Scientist: The target is a DUF86 domain-containing protein from Alicyclobacillus.

Its sequence is: MFLTKDHKRQIEAWLEALSARAAWLEDLAEREDAWEEDLTWQLAAERALWTSVEYVTDIASLIIDALVMRDPGGYADIVKVLVEEEVLDARWFDVFTGVIDFRSRLLRDHARITPKDVREAVSRYADLFAPFMDQIRAFLRNH

The starting design, a 75-residue minibinder, is: SEREEIIRRLEERFQDSNEANDVLVKFIKRVVKQGVDPDDIDDEYARELRAILPEFTEEELRDGFHYFLDEALNR

Predicted complex (target, then binder):
């Protein structure tokens, strides 16, 4: 069981897409204006957070399957498998669970999401995707 | 050694071919996740893999399966 050239190419494409979103979210987190009160910016921020978490789990799922790691039992467990394998840092994951929970709220409880909730999520979680990408790149150099 | 060279050549082919790697992954999953004895299925998987990698003998492919299984189990 190996990460093939095609596997690595797919991961790199997903990392590129995630990198664009991470940069966008980090810039947004530094803005002083009330961007979250503008529906366009609120929806864009929600979409960026949601899809960024999807890219994290897409990358993790590919690695888990290609290397025959244990089967995850649920959505958050997809990322936890890579923590157990020491691909991802446990302290990073402790914080990252918050954005996984926020993603679940976006999908299953959207009527309760306020503009303030979105702004707080961006503020708390925007800088978590860069460390994820660094850890995946380090893993790929050794595999 | 001759064995080390065969393993190196197999690794190159597995890294270059999703189809070949999928056969290896299926073999490992049968053993690791389903508890199948590798000696009961290695001939079957060696024949399947040889259709993809005809430059190797079935014996070489069977030995490769056991080598990579041992690598996986020692992780």
């Amino acid at each position: 069981m190996f990460l093939t050239k095609d596997h690595k190419r797919q991961i790199e494409a997903w990392l590129e897409a995630l990198s664009a979103r991470a940069a966008w979210l980090e810039d947004l987190a530094e803005r002083e204006d009330a961007w979250e009160e503008d529906l366009t910016w609120q929806l864009a921020a929600e979409r960026a957070l949601w899809t960024s978490v999807e890219y994290v789990t897409d990358i993790a799922s590919l690695i888990i399957d290609a290397l025959v790691m244990r089967d995850p039992g649920g959505y958050a467990d997809i990322v936890k498998v890579l923590v157990e394998e020491e691909v991802l840092d446990a302290r990073w994951f402790d914080v990252f669970t918050g954005v996984i929970d926020f993603r679940s709220r976006l999908l299953r409880d959207h009527a309760r999401i306020t503009p303030k909730d979105v702004r707080e999520a961006v503020s708390r979680y925007a800088d978590l995707f860069a460390p994820f990408m660094d850890q995946i790149r380090a893993f790929l150099r050794n595999h | 050694s001759e064995r080390e060279e065969i393993i190196r050549r197999l690794e190159e082919r597995f890294q270059d071919s999703n189809e070949a790697n999928d056969v290896l992954v299926k073999f490992i999953k049968r053993v690791v996740k389903q508890g199948v004895d590798p000696d009961d299925i290695d001939d079957e998987y060696a024949r399947e893999l040889r259709a993809i990698l005809p430059e190797f003998t079935e014996e070489e492919l069977r030995d490769g399966f056991h080598y990579f299984l041992d690598e996986a189990l020692n992780r």

Where on the target does it sit?

Colleague: The site joins the target's N-terminal stretch, Met1 to His7, with a helix end and loop running from Asp65 to Asp71. It offers hydrophobic side chains, charged groups and exposed backbone, which the binder meets with helices 1, 2 and 4. All the structures and binding changes here are computational predictions, not experimental observations.

Scientist: What does N18H, in the binder's helix 2, do?

Colleague: It is predicted to diminish binding. Asn18 hydrogen-bonds to the target's Thr4 and rests against Thr4 and Asp6. With histidine there is no reliable placement for the binder, so I can only infer that the ring fits this polar spot poorly. The starting design stays.

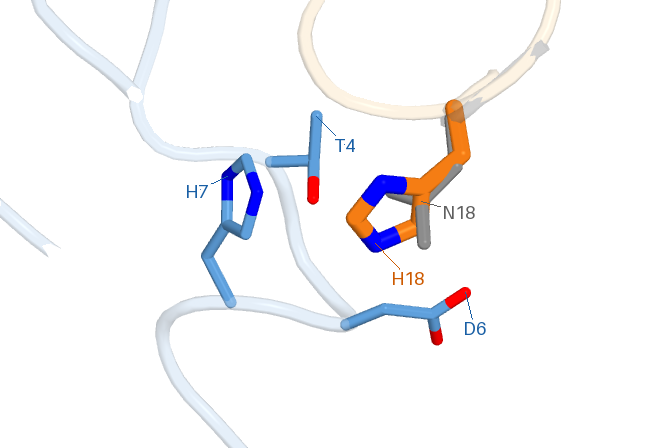
N18H beside target Thr4, Asp6 and His7, with the old side chain gray, the new one orange and target residues blue. These views use one predicted model apiece and draw its polar contacts as dashes; only those that persist from model to model count as bonds in the text.

Scientist: And E11K, in helix 1?

Colleague: Predicted binding is stronger, and the mutation is carried forward. Lysine lies against the target's Phe2 as glutamate does, while the binder's Ile28 loses contact with target Met1. Reversing the charge may improve the electrostatics, but the contacts don't explain the gain.

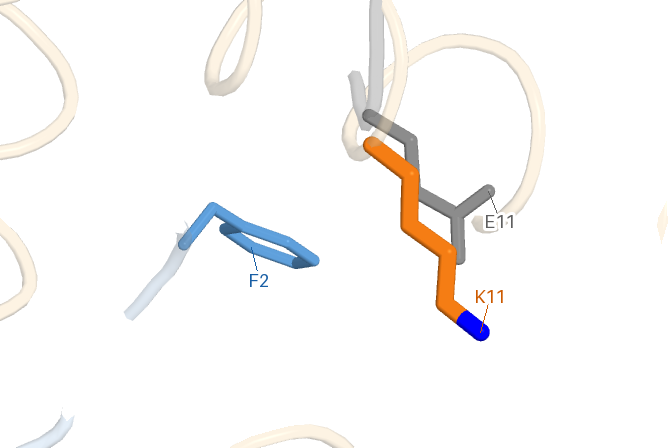
E11K with target Phe2.

Scientist: With Lys11 in place, what about F68G in helix 4?

Colleague: It is predicted to destabilize the complex severely, so Phe68 stays. That ring packs against the target's Phe2, and with glycine the binder's position becomes uncertain. Glycine removes the hydrophobic surface and tends to loosen helices, and either effect could contribute.

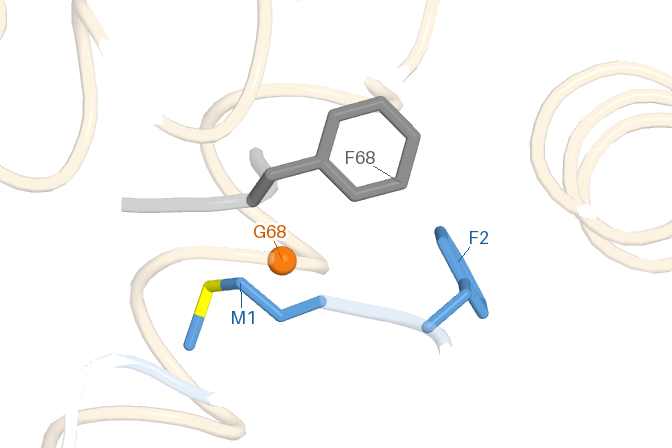
F68G near target Met1 and Phe2.

Scientist: How does N21G, in helix 2, fare?

Colleague: It ranks far worse and is dropped. Asn21 touches the target's Met1, Phe2 and Thr4, and hydrogen-bonds to the Phe2 backbone. The glycine variant has no dependable pose, which suggests that the amide helps hold the target's N-terminal stretch in place.

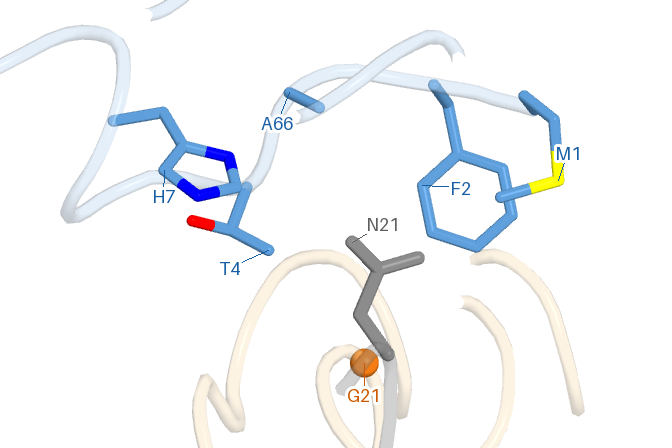
N21G among target Met1, Phe2, Thr4, His7 and Ala66.

Scientist: What happens with D16R, in helix 1?

Colleague: Predicted binding is weaker, so Asp16 remains. The aspartate lies against the target's Lys5 and forms a salt bridge with it. Arginine would put two positive charges together, a likely cause, although the resulting complex is too uncertain to show it.

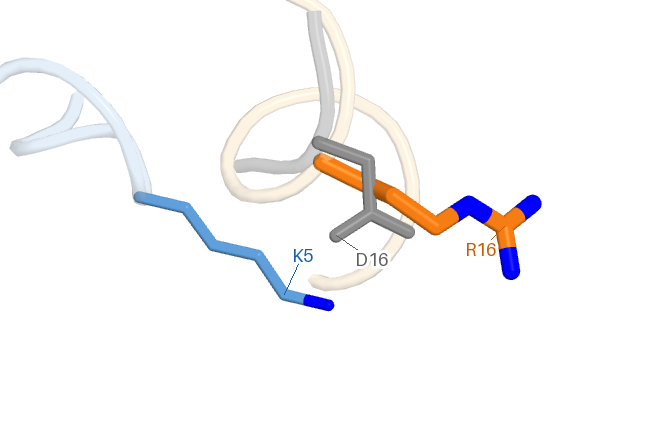
D16R with target Lys5.

Scientist: And A72H, in helix 4?

Colleague: That is predicted to boost binding, and it joins E11K in the best design so far. Alanine touches only the target's Met1. Histidine keeps that contact, reaches target Val68 and hydrogen-bonds to its backbone. Elsewhere in the binder, Ile28 regains Met1, Asn21 stops packing against Phe2, and Arg75 loses hydrogen bonds to the backbone of target Leu67 and Val68. Bridging the two parts of the site seems to outweigh those losses.

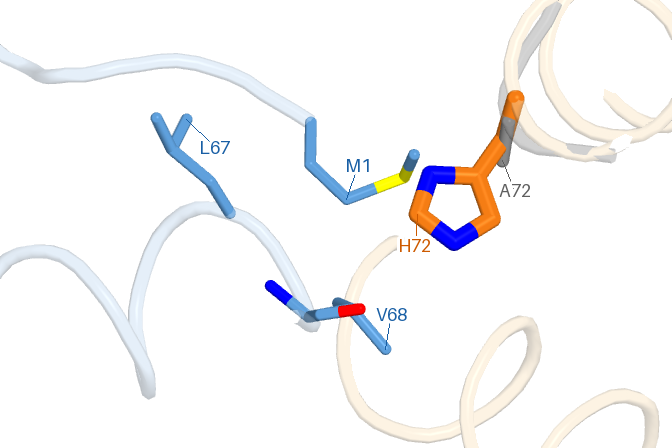
A72H beside target Met1, Leu67 and Val68.

Scientist: What comes of Q15D+N21M, in helices 1 and 2?

Colleague: The pair is predicted to be very harmful, and neither is kept. Asp15 retains glutamine's backbone hydrogen bond to the target's Lys5 and adds packing and a salt bridge there, but gives up target Phe2. Met21 touches Phe2 and Thr4 without asparagine's hydrogen bond. The binder's Leu24 and Phe68 also lose Phe2, and Ile28 loses Met1. A new salt bridge apparently cannot repay all that, though this step can't divide the blame.

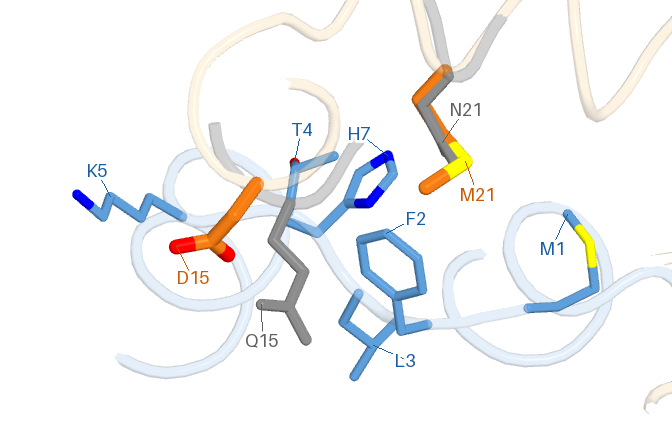
Q15D+N21M with target Met1, Phe2, Leu3, Thr4, Lys5 and His7.

Scientist: K29D reverses a charge in helix 2. What follows?

Colleague: Predicted binding is about the same, and Lys29 stays. Lysine leans on the target's Val68, which aspartate only grazes, while the binder's Asn21 recovers its packing against Phe2. In this design, the lysine's contact appears dispensable.

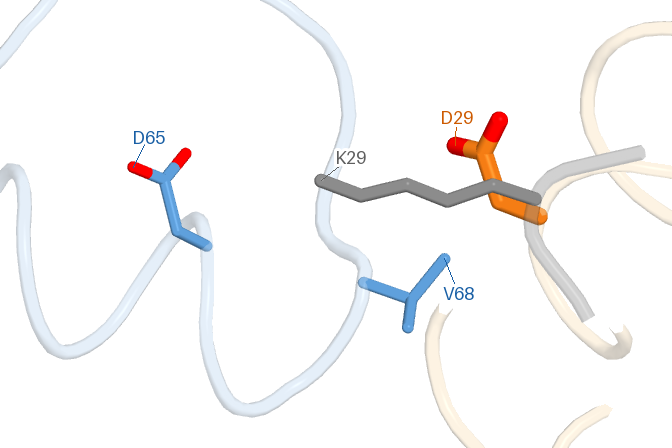
K29D near target Asp65 and Val68.

Scientist: What about Y45A, in helix 3?

Colleague: It is predicted to be harmless, but brings no gain and isn't adopted. Neither tyrosine nor alanine makes a lasting contact with the target, which probably explains why removing so large a side chain matters little.

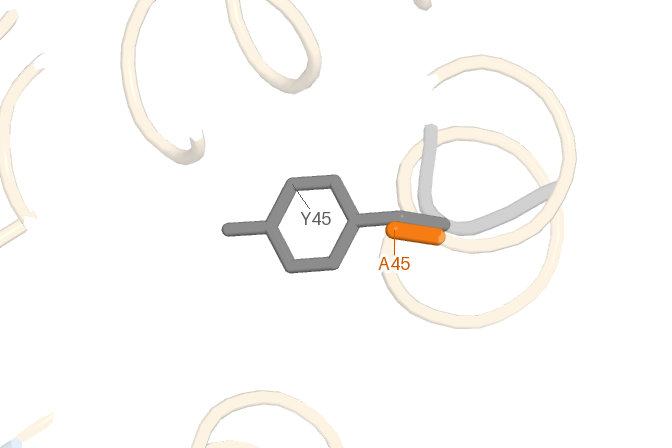
Y45A, with no target residue close enough to draw.

Scientist: How does F68W compare with the best design so far?

Colleague: It ranks about level, so Phe68 is retained. Tryptophan also lies against the target's Phe2, and the binder's Asn21 picks up packing against Met1 and Phe2. Taken with the glycine result, this suggests that the position needs a substantial hydrophobic surface, which either ring supplies.

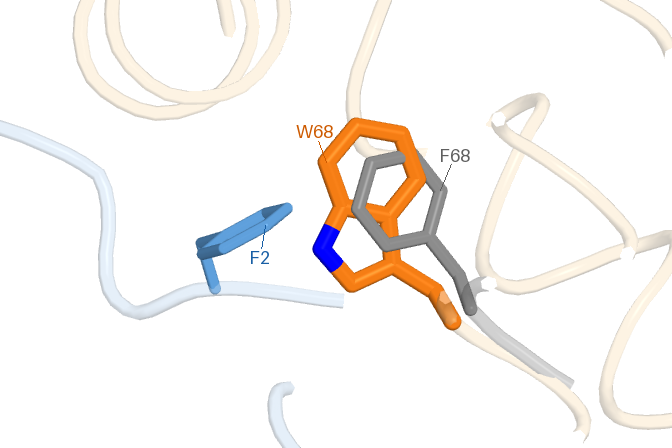
F68W with target Phe2.

Scientist: And I28M+H66Q, in helices 2 and 4?

Colleague: Together they are predicted to stabilize the complex, and both are carried forward. Met28 touches the target's Met1 and Val68, as isoleucine does, while the binder's Val25 loses Met1. Neither histidine nor glutamine at binder position 66 has a consistent target contact. Flexible methionine might settle better into the hydrophobic patch, but neither mutation can be credited alone.

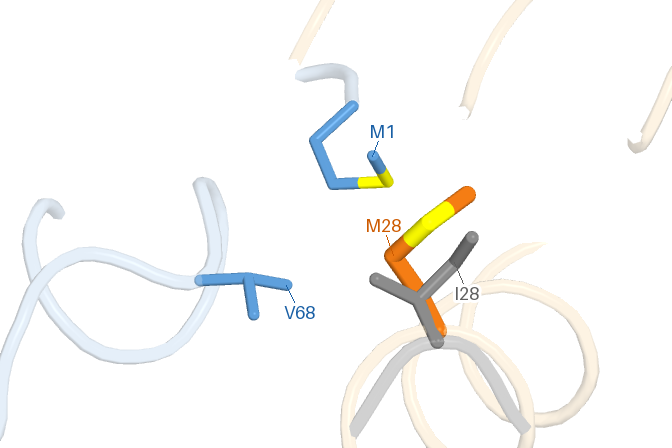
I28M beside target Met1 and Val68.

Scientist: Q15N shortens a side chain by one carbon. What does that do?

Colleague: Predicted binding is much weaker, so Gln15 stays. The backbone hydrogen bond to the target's Lys5 survives, but asparagine lacks glutamine's contact with Phe2, and the binder's Val25 loses target Val68. Aspartate here also misses Phe2, so glutamine's extra reach is probably what counts.

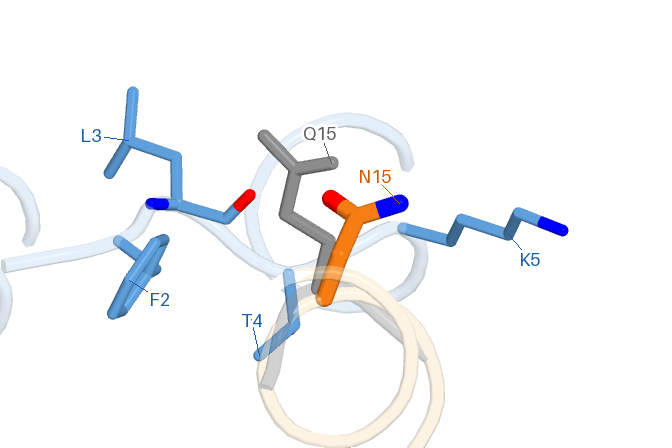
Q15N near target Phe2, Leu3, Thr4 and Lys5.

Scientist: What is the outcome for N21F?

Colleague: It ranks far worse and is discarded. Asn21 packs against only the target's Thr4 in this comparison, whereas phenylalanine reaches Met1, Phe2, Thr4, His7 and Ala66. The binder's Glu71 also gains a hydrogen bond to the Met1 backbone. However, its Leu24 loses Phe2 and its Met28 loses Val68. The ring may win its contacts by displacing its neighbours, so touching more of the target need not mean fitting better.

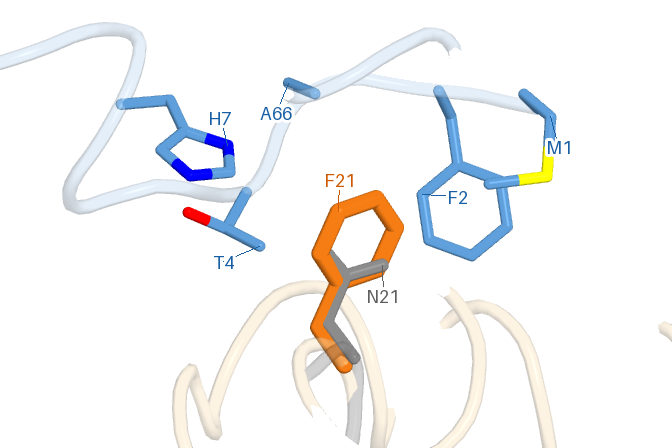
N21F among target Met1, Phe2, Thr4, His7 and Ala66.

Scientist: And F14Y, in helix 1?

Colleague: It is predicted to be helpful and enters the best design so far. Both rings rest against the target's Phe2, and the binder's Met28 loses its contact with Val68. Tyrosine keeps the aromatic surface and adds a hydroxyl, but no new hydrogen bond to the target appears, so the contacts leave the gain unexplained.

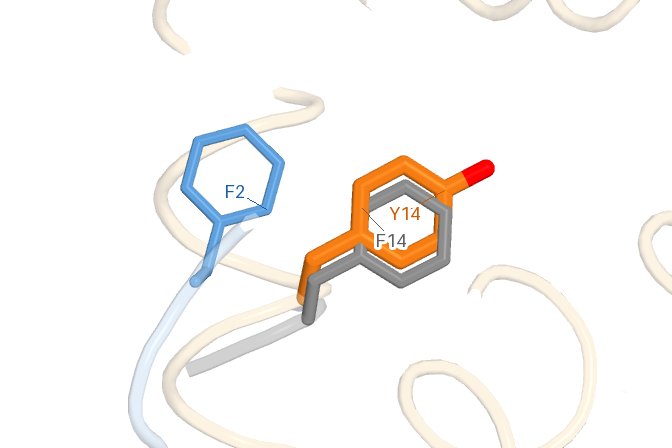
F14Y with target Phe2.

Scientist: What does K29H do in this design?

Colleague: It is predicted to diminish binding, so lysine stays. Lys29 now forms a salt bridge with the target's Asp65 as well as touching Val68. Histidine, shorter and mostly uncharged, loses the bridge and only brushes Val68. That bridge is absent from the design in which K29D is neutral, which may account for the difference.

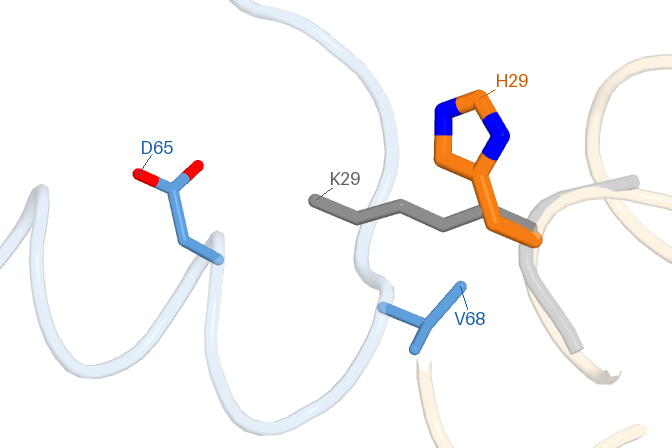
K29H near target Asp65 and Val68.

Scientist: How about H72L+R75N, in helix 4 and the tail beyond it?

Colleague: The pair is predicted to destabilize the complex greatly and is dropped. Leu72 still touches the target's Met1 and Val68, but its side chain cannot make histidine's hydrogen bond to the Val68 backbone. Arg75 has a salt bridge with target Glu85, while Asn75 finds no stable partner. Either lost polar contact could matter, or both.

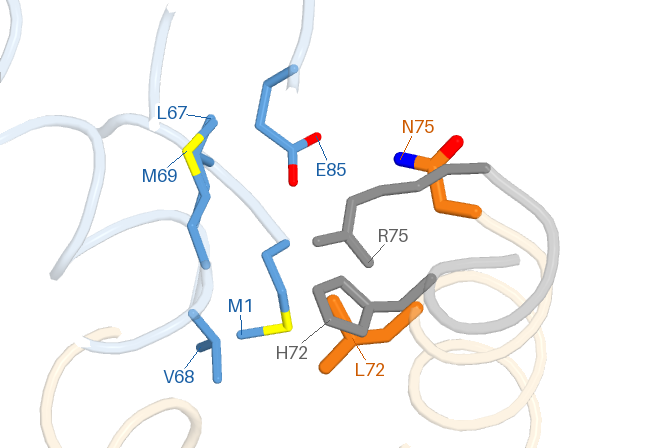
H72L+R75N with target Met1, Leu67, Val68, Met69 and Glu85.

Scientist: And S17Y+K29Y, in the loop after helix 1 and in helix 2?

Colleague: Predicted binding is far weaker, and neither is adopted. Ser17 only skims the target's Thr4, while Lys29 engages Asp65 and Val68. With both tyrosines, the binder has no trustworthy pose. Crowding at the loop and losing the salt bridge are both plausible causes, and this step can't separate them.

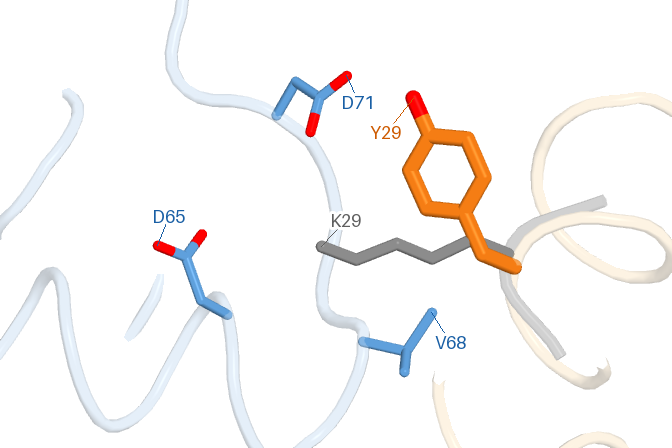
K29Y near target Asp65, Val68 and Asp71.

Scientist: Which design is best overall?

Colleague: The one carrying E11K+F14Y+I28M+H66Q+A72H. It ranks far better than the start, and its interface is predicted with confidence.

Its sequence is: SEREEIIRRLKERYQDSNEANDVLVKFMKRVVKQGVDPDDIDDEYARELRAILPEFTEEELRDGFQYFLDEHLNR

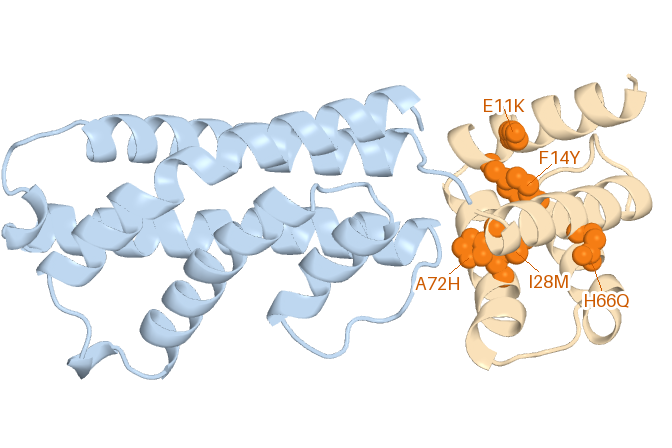
The whole final complex, with the target pale blue, the binder pale orange and side chains that differ from the start as orange spheres.

Scientist: So what does this target want from a binder?

Colleague: The predictions favor close packing around the target's Phe2, supplied by the binder's Lys11, Tyr14, Gln15, Leu24 and an aromatic ring at position 68. Next to that, the target's Met1 and Val68 are covered by the binder's Leu24, Val25, Met28 and Val32, although Met28 is supported only in combination with Gln66. Histidine at position 72 suits this patch, touching both target residues while hydrogen-bonding to backbone.

Around that core, they favor matched polar groups: small amides at binder positions 18 and 21, for the target's Thr4, Asp6 and Phe2 backbone, and a negative charge at 16 for its Lys5. The binder's Lys29, Lys33 and Arg75 pair with target Asp65, Asp71 and Glu85 respectively, though only Lys29 is varied alone, and its value seems to depend on the surrounding design.

They argue against glycine at binder positions 21 or 68, a bulky hydrophobic residue at 21, a shorter side chain at 15, arginine at 16, histidine at 18 or 29, and giving up the polar contacts of 72 and 75 together. New contacts look like a poor trade when they break up the hydrophobic packing around the target's Phe2.